# Side-chain choices in a minibinder for a ribbon-helix-helix protein

The target was a bacterial ribbon-helix-helix domain-containing protein. Its binding site was a mostly helical surface, with a hydrophobic centre and charged residues around the rim. The binder was a helical minibinder of 84 residues.

Target sequence: MRKRSLTIAGHRTSIALEPPFWEALQSIADARKVSLPNLIAEIDETREDPNLSSAIRVFVLAWFRSAARA

Starting binder sequence: SERLRLMKGLIKIIAKEAAELIESGKASEREKEKLKRKLIILAEAYLLAAGKAELPPSKRAIATLKKPHPTAGDIRKAVAVILS

Folding the sequences together gives this model.
């Protein structure tokens, strides 16, 4: 588990994810040509889960599921 | 590839969590099923992307994960095959 503080939509936010999830999230941000903070802001804005870290994990899994089928 | 390497890392984390949850003896069936489902989704996606989905060892490993009540040993053995 690795905790990082990021500025998300103008607010300092602390997020804890395992290192492989951080790497995966950065890779997705790169593929979409957006910054990591902006990708997380998008996930935060559209999430149904009250826990942001959990929402990020779900997003990462959904991304790889979709990419494998393409 | 970068995508496959990332998927292996995620599978290892989720598998560790699933095995530990089962070993705890305190997790609800709902909790175990949710984590098992996440592991199966990612494992199947990985096998497809790696071109291994149709191999008999891969199919047996997925079947092991899909047991109603896999043990922690089942999880670890199946994942070792999937990532081999």
């Amino acid at each position: 588990m690795r905790k990082r503080s990021l500025t998300i939509a103008g607010h300092r936010t602390s997020i804890a994810l395992e290192p492989p999830f951080w790497e995966a999230l950065q890779s997705i941000a790169d593929a979409r040509k957006v910054s990591l903070p902006n990708l997380i802001a998008e996930i935060d804005e559209t999430r149904e889960d009250p826990n942001l870290s959990s929402a990020i994990r779900v997003f990462v899994l959904a991304w790889f599921r979709s990419a494998a089928r393409a | 590839s970068e995508r496959l390497r990332l998927m292996k890392g995620l599978i290892k984390i989720i598998a560790k969590e699933a095995a530990e949850l089962i070993e705890s003896g305190k997790a609800s069936e709902r909790e175990k099923e949710k984590l098992k489902r996440k592991l199966i989704i990612l494992a199947e996606a990985y096998l497809l992307a790696a071109g291994k989905a149709e191999l008999p060892p891969s199919k047996r490993a997925i079947a092991t994960l899909k047991k109603p009540h896999p043990t922690a040993g089942d999880i670890r053995k199946a994942v070792a095959v999937i990532l081999s």

Initially, binder helix 1 lay across the target's Pro20, Phe21, Ala24 and Phe64, while helix 2 met the target's Leu61 and Arg65. Each variant was compared with the parent sequence, meaning the best design up to that point. All structures, and all gains, losses and neutral effects, were estimated by computation rather than measured.

## The start of helix 1

The substitution p.Arg3Val was predicted to destabilize the complex greatly. Binder Arg3 had rested against the target's Phe64 and Ala67, whereas the valine variant could not be placed reliably on the target. A short, branched side chain may have lacked the necessary reach, and valine is also a poor helix former.

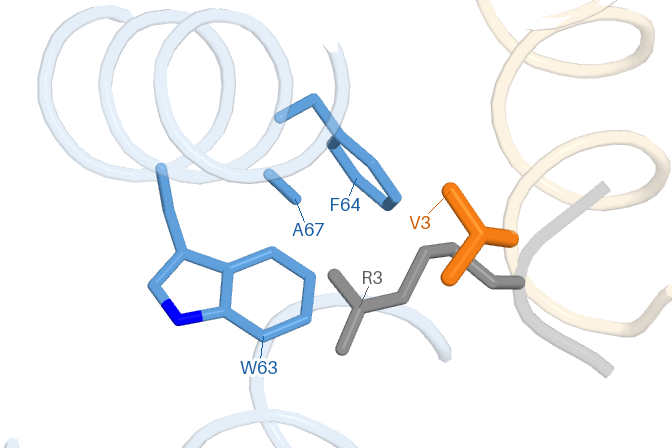
Close-up of p.Arg3Val, with the old side chain in gray, the new one in orange, and target Trp63, Phe64 and Ala67 in blue. The close-ups each come from a single predicted structure, whose polar contacts are dashed; a bond that most other predictions lack is treated as absent in the text.

With p.Arg3Met, predicted binding was much stronger. Methionine kept the contacts with target Phe64 and Ala67, and binder Leu48 and Ala49 gained contacts with target Arg69 and Ala68, respectively. A long, flexible side chain without a charge probably suited this nonpolar patch better than arginine did. This variant became the parent sequence.

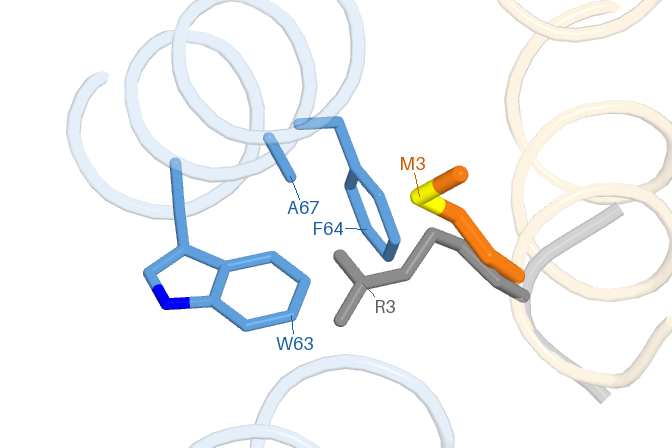
The p.Arg3Met substitution beside target Trp63, Phe64 and Ala67.

## Helix 2 and the charged rim

Predicted binding was far weaker with p.Lys38Leu. Binder Lys38 had lain against target Leu61, and after the substitution no dependable binding arrangement emerged. Although leucine might seem a natural partner for Leu61, the result suggested that this position needed some polar character.

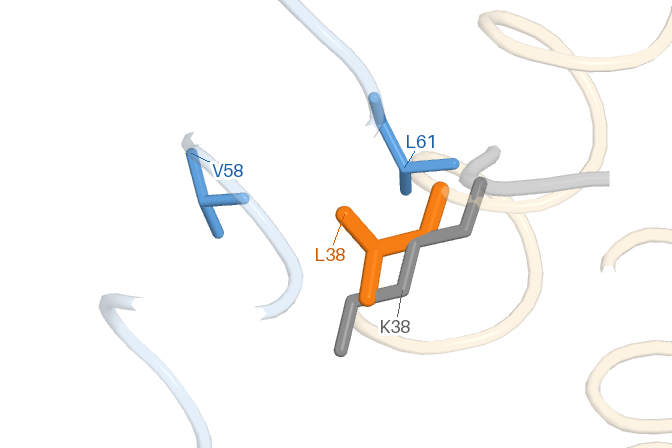
The p.Lys38Leu substitution with target Val58 and Leu61.

One helical turn along, p.Leu42Tyr was predicted to destabilize the complex severely. Tyrosine touched target Leu61 just as leucine had, but the binder sat differently on the target. The larger ring and its hydroxyl probably could not fit within the original packing.

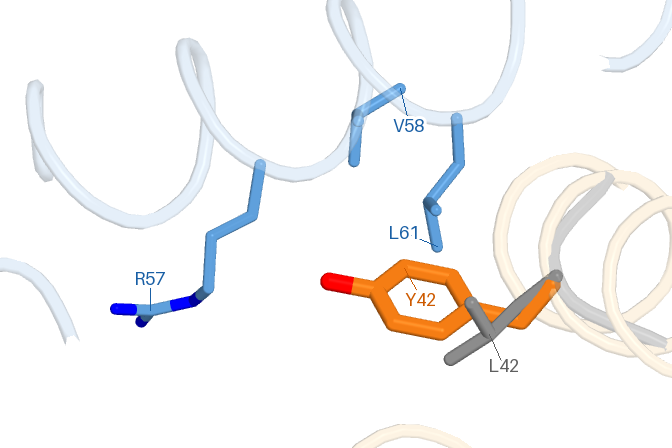
The p.Leu42Tyr substitution near target Arg57, Val58 and Leu61, with the old binder superimposed on the new pose.

The p.Arg5Lys variant had much weaker predicted binding. Binder Arg5 had formed a salt bridge with target Glu23, while the lysine variant had no well-defined placement. Because both side chains are positive, the difference may have involved arginine's longer reach or broader hydrogen-bonding group.

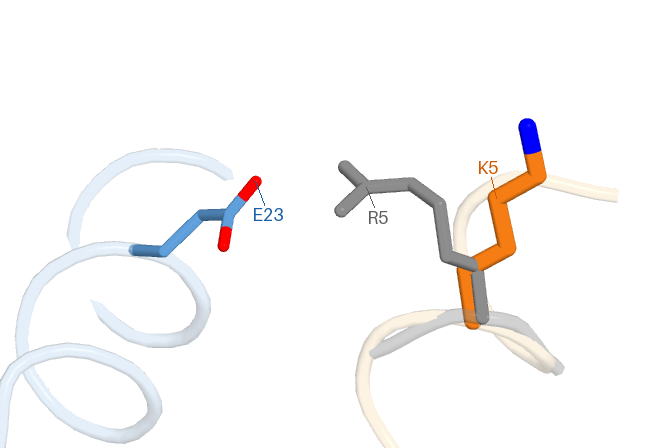
The p.Arg5Lys substitution opposite target Glu23, with the variant superimposed on the earlier design's pose.

The substitution p.Lys38Glu was predicted to stabilize the complex greatly. Glutamate preserved the contact with target Leu61 and added a salt bridge to target Arg57. Binder Glu17 also paired with Arg57, and binder Ile13 reached target Phe21. Removing a positive charge near Arg57 while keeping a polar side chain plausibly explained why glutamate helped where leucine had not. Glu38 joined Met3 in the parent sequence.

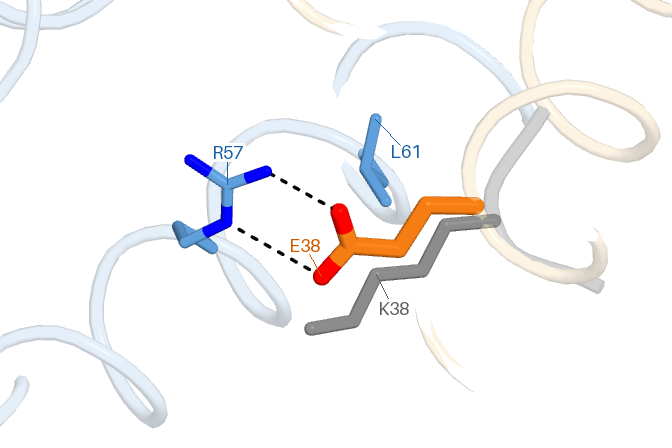
The p.Lys38Glu substitution beside target Arg57 and Leu61.

## Around the target's Phe21 and Phe64

For p.Leu6Tyr/p.Glu38Tyr, predicted binding was far weaker. At binder position 6, tyrosine kept the contact with target Phe64 but exchanged Glu23 for Ser27. Binder Tyr38 lay against target Phe21, Arg57 and Leu61, with a hydrogen bond to Arg57 replacing the salt bridge. Binder Arg5, Leu10 and Ile13 lost their respective contacts with target Glu23, Ala24 and Phe21. This variant alone could not show which substitution was responsible.

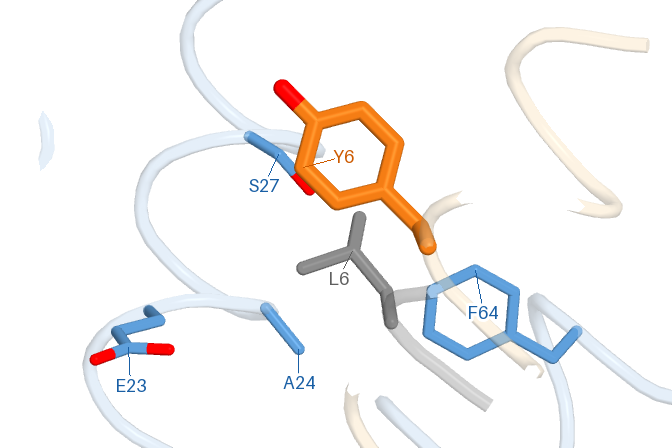
The p.Leu6Tyr substitution of this pair, with target Glu23, Ala24, Ser27 and Phe64.

Together, p.Met3Trp/p.Ile41Met were predicted to destabilize the complex markedly. Binder Trp3 retained target Phe64, gave up Ala67, and spread onto Ser27, Ala31 and Trp63. Binder Met41 added target Leu61 to the existing Arg65 contact, and binder Leu6 picked up target Ala24. These broader contacts did not explain the loss, and neither substitution was tested separately.

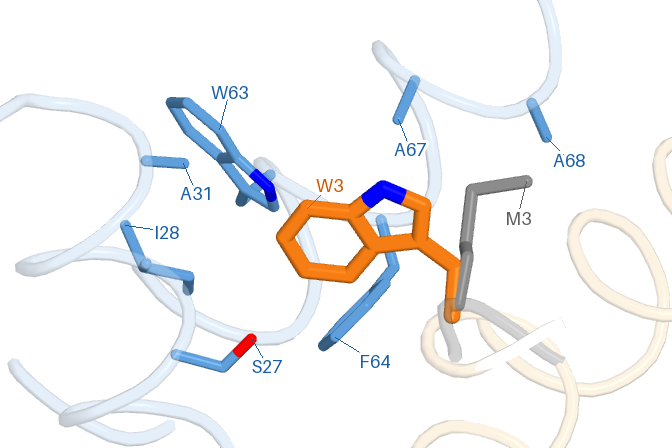
The p.Met3Trp substitution among target residues including Ser27, Ala31, Trp63, Phe64 and Ala67.

On its own, p.Leu6Tyr left predicted binding essentially unchanged. The ring kept leucine's contacts with target Glu23 and Phe64 and added Ser27, while binder Arg5 lost its salt bridge to Glu23. That bridge therefore seemed dispensable here, so it could not readily account for the sensitivity of position 5. The comparison also implicated Tyr38, alone or in combination, in the loss seen with the two tyrosines.

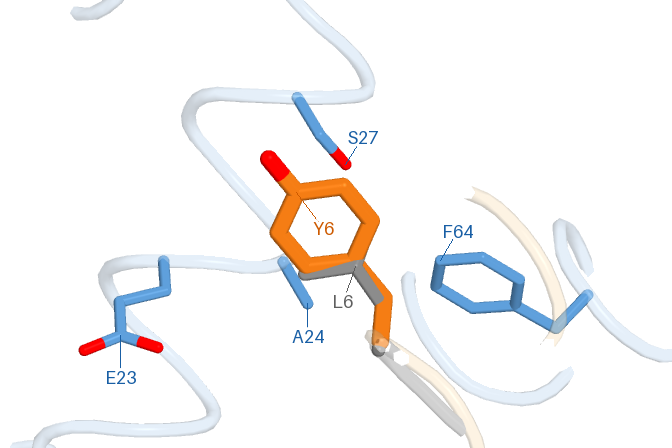
The single p.Leu6Tyr substitution beside target Glu23, Ala24, Ser27 and Phe64.

At the same position, p.Leu6Ile was predicted to be about neutral. Isoleucine maintained the contacts with target Glu23 and Phe64 and also touched Ala24. Position 6 apparently accepted several shapes of side chain, and the parent sequence kept its leucine.

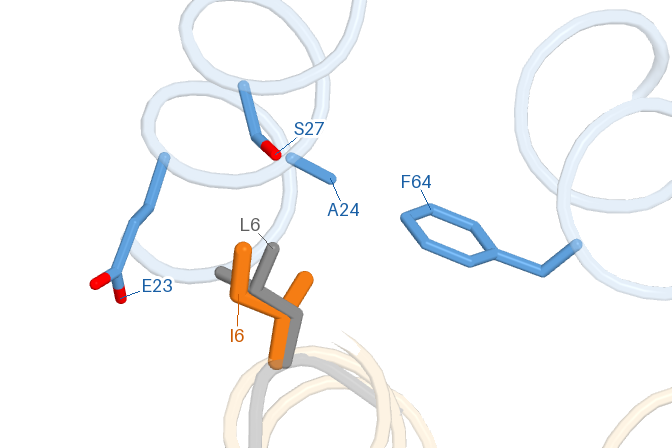
The p.Leu6Ile substitution with target Glu23, Ala24, Ser27 and Phe64.

The pair p.Arg5Asn/p.Glu17Tyr gave much weaker predicted binding. Binder Asn5 made no lasting contact in place of the salt bridge to target Glu23. Binder Tyr17 rested on target Glu18, removing a close approach of negative charges but also the salt bridge to target Arg57. Binder Leu42 gained target Phe64, while Leu10 and Ile13 lost target Ala24 and Phe21, respectively. The missing charge pairs may have outweighed the relief of repulsion, although the individual effects remained unresolved.

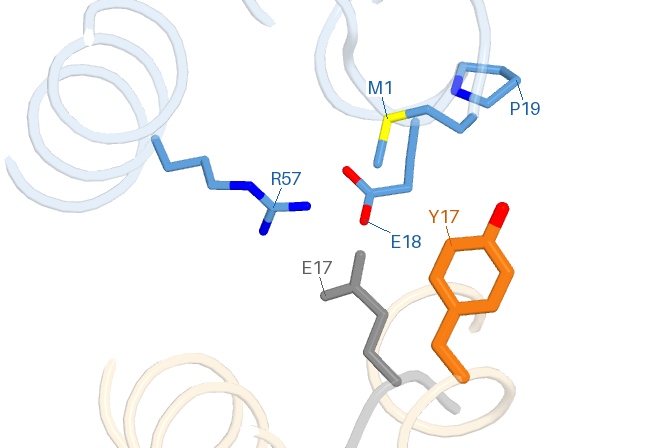
The p.Glu17Tyr substitution near target Met1, Glu18, Pro19 and Arg57.

In the middle of the interface, p.Leu10Phe was predicted to destabilize the complex strongly. Binder Leu10 had nestled among target Pro20, Phe21, Ala24 and Phe64, and phenylalanine kept these neighbours while adding Val60. Binder Leu6 gained target Ala24 and Leu42 gained target Phe64, but binder Ile14 lost target Phe21 and Ala49 lost target Ala68. This redistribution suggested that the ring was too bulky to fit without disturbing the surrounding packing.

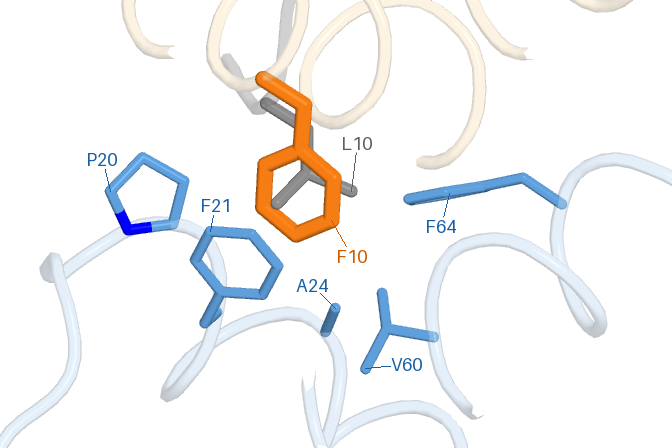
The p.Leu10Phe substitution among target Pro20, Phe21, Ala24, Val60 and Phe64.

With p.Leu6Trp/p.Leu35Asp, predicted binding was far weaker. Binder Leu6 had contacted target Glu23 and Phe64, and binder Leu35 had only grazed target Arg57. The modelled complex was too uncertain for new contacts to be assigned. Tryptophan might have been too large, or aspartate might have unsettled helix 2, but the two could not be told apart.

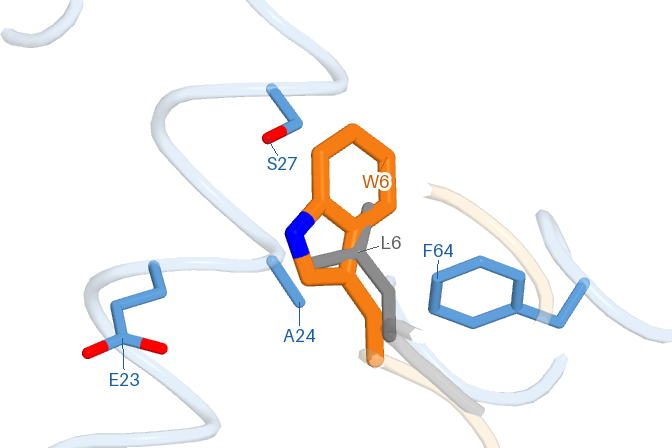
The p.Leu6Trp substitution with target Glu23, Ala24, Ser27 and Phe64.

## The binding face and the scaffold behind it

In helix 4, p.Val79Thr made little difference to predicted binding. Neither valine nor the similarly shaped threonine engaged the target consistently, and the substitution was not carried forward.

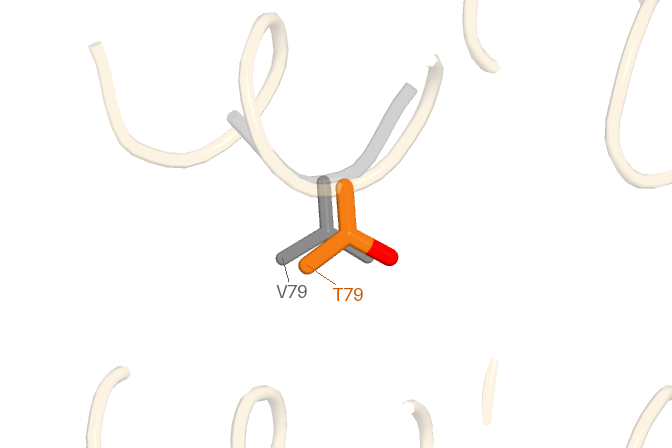
The p.Val79Thr substitution, with no target residue near enough to be drawn.

The combination p.Ile13Ser/p.Leu42Ile was predicted to stabilize the complex. Binder Ile13 had touched target Glu18, Pro20 and Phe21, whereas serine touched only Pro20. Binder Ile42 kept target Leu61 and added Phe64, and binder Ile14 gained Leu61. Meanwhile, binder Met3 lost target Ala67, and binder Glu2 approached the like-charged target Glu23. A small polar residue at the rim, a better fit in the centre, or both could have produced the gain. Both substitutions entered the parent sequence.

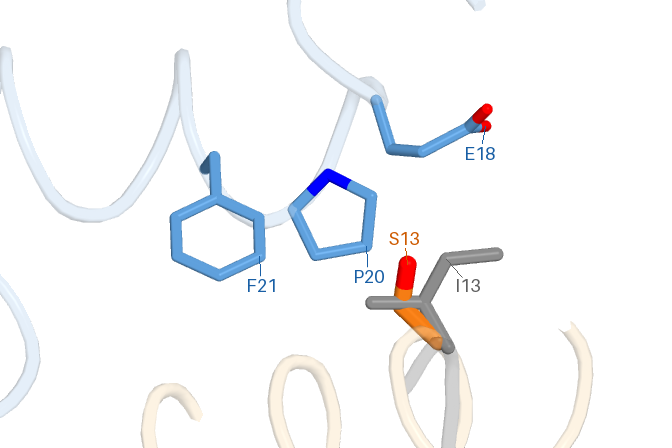
The p.Ile13Ser substitution beside target Glu18, Pro20 and Phe21.

Predicted binding stayed about the same with p.Glu38Asn. Asparagine retained the contact with target Leu61, but the salt bridges from binder positions 38 and 17 to target Arg57 disappeared. So did the close approach of binder Lys34 to that arginine, which may have compensated. Across its variants, position 38 seemed to prefer a modestly sized polar side chain without positive charge, and did not strictly need an acid. Glu38 was retained.

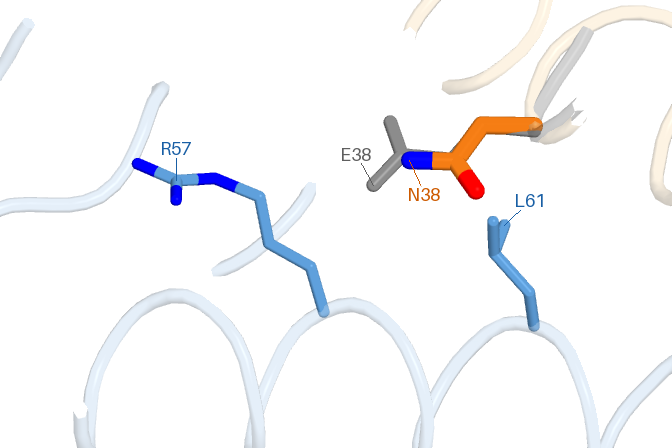
The p.Glu38Asn substitution with target Arg57 and Leu61.

The p.Ala43Ser variant was predicted to leave the complex about as stable as before. Although it adjoined binder Ile42, position 43 had no persistent target contact with either side chain. Alanine stayed in the parent sequence.

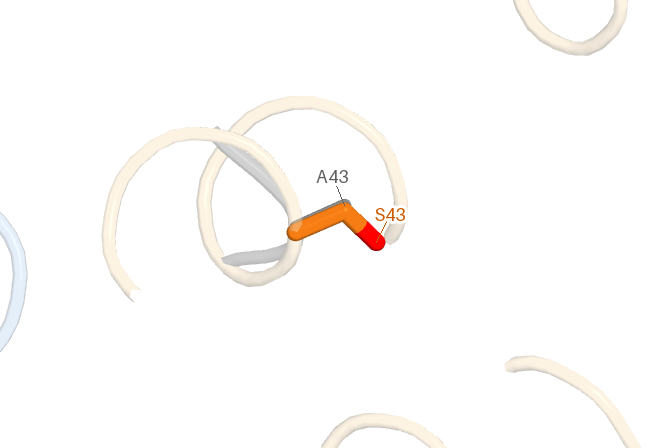
The p.Ala43Ser substitution, with no target residue close enough to appear.

## Near the target's Ser54

For p.Ile14Lys, predicted binding was much weaker. Binder Ile14 had sat against target Phe21 and Leu61, whereas lysine only brushed target Ser54 and the binder adopted a different placement. The cost of burying a charge between hydrophobic residues was a likely cause.

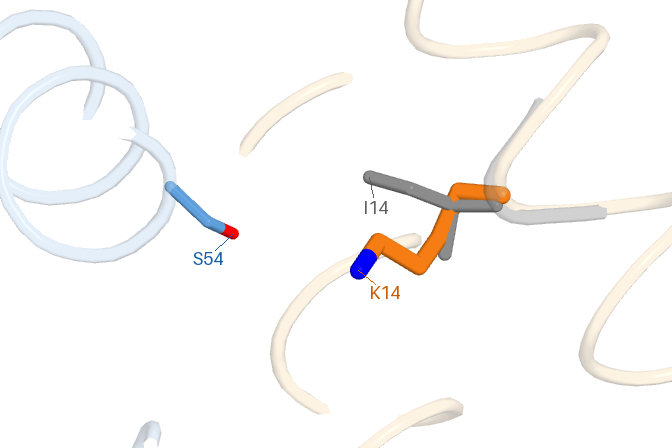
The p.Ile14Lys substitution near target Ser54, with the old binder superimposed on the new pose.

The substitution p.Lys34Arg had no appreciable effect on predicted binding. Binder Lys34 had donated a hydrogen bond to target Ser54 while lying near the positive target Arg57. Arginine lost the hydrogen bond and stayed close to Arg57, suggesting that the bond contributed little. Lys34 was kept.

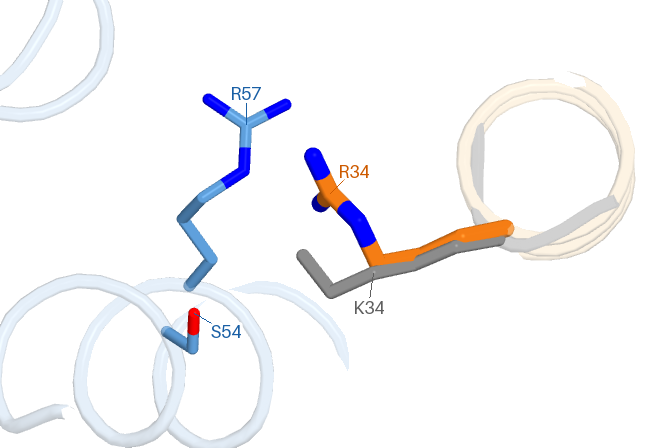
The p.Lys34Arg substitution beside target Ser54 and Arg57.

## The interface as a whole

The best design carried p.Arg3Met/p.Ile13Ser/p.Lys38Glu/p.Leu42Ile. Its predicted binding was much stronger than that of the starting design, and its interface was modelled with confidence.

Final binder sequence: SEMLRLMKGLIKSIAKEAAELIESGKASEREKEKLKRELIIIAEAYLLAAGKAELPPSKRAIATLKKPHPTAGDIRKAVAVILS

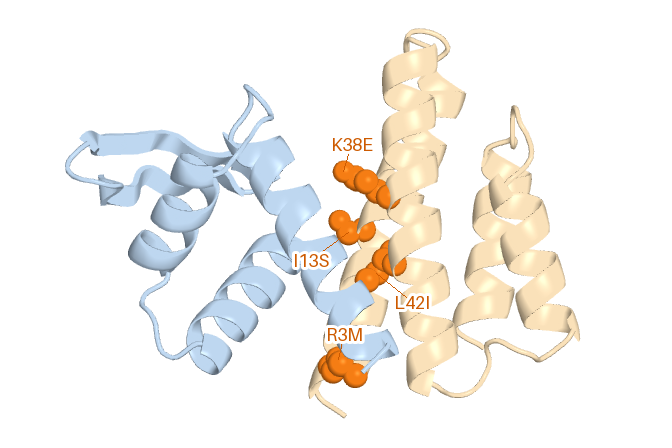
The whole final complex, with the target in pale blue, the binder in pale orange, and side chains that differ from the start as orange spheres.

The predictions favored a binder that covered the target's Phe21, Leu61 and Phe64 with nonaromatic hydrophobic side chains: Met3, Met7, Leu10, Ile14 and Ile42. Position 3 did best with a long, flexible, uncharged residue, while position 6 tolerated leucine, isoleucine or tyrosine. Ser13 and Ile42 were supported only as a pair.

At the rim, the predictions favored glutamate or asparagine at binder position 38, facing target Arg57. They also favored keeping binder Arg5 opposite target Glu23 and, less certainly, binder Glu17 near Arg57. They argued against valine at binder position 3, lysine at 5 or 14, and lysine, leucine or probably tyrosine at 38. The aromatic rings tried at 10 and 42 were likewise disfavored, so the centre of this site appeared best served by medium-sized aliphatic side chains.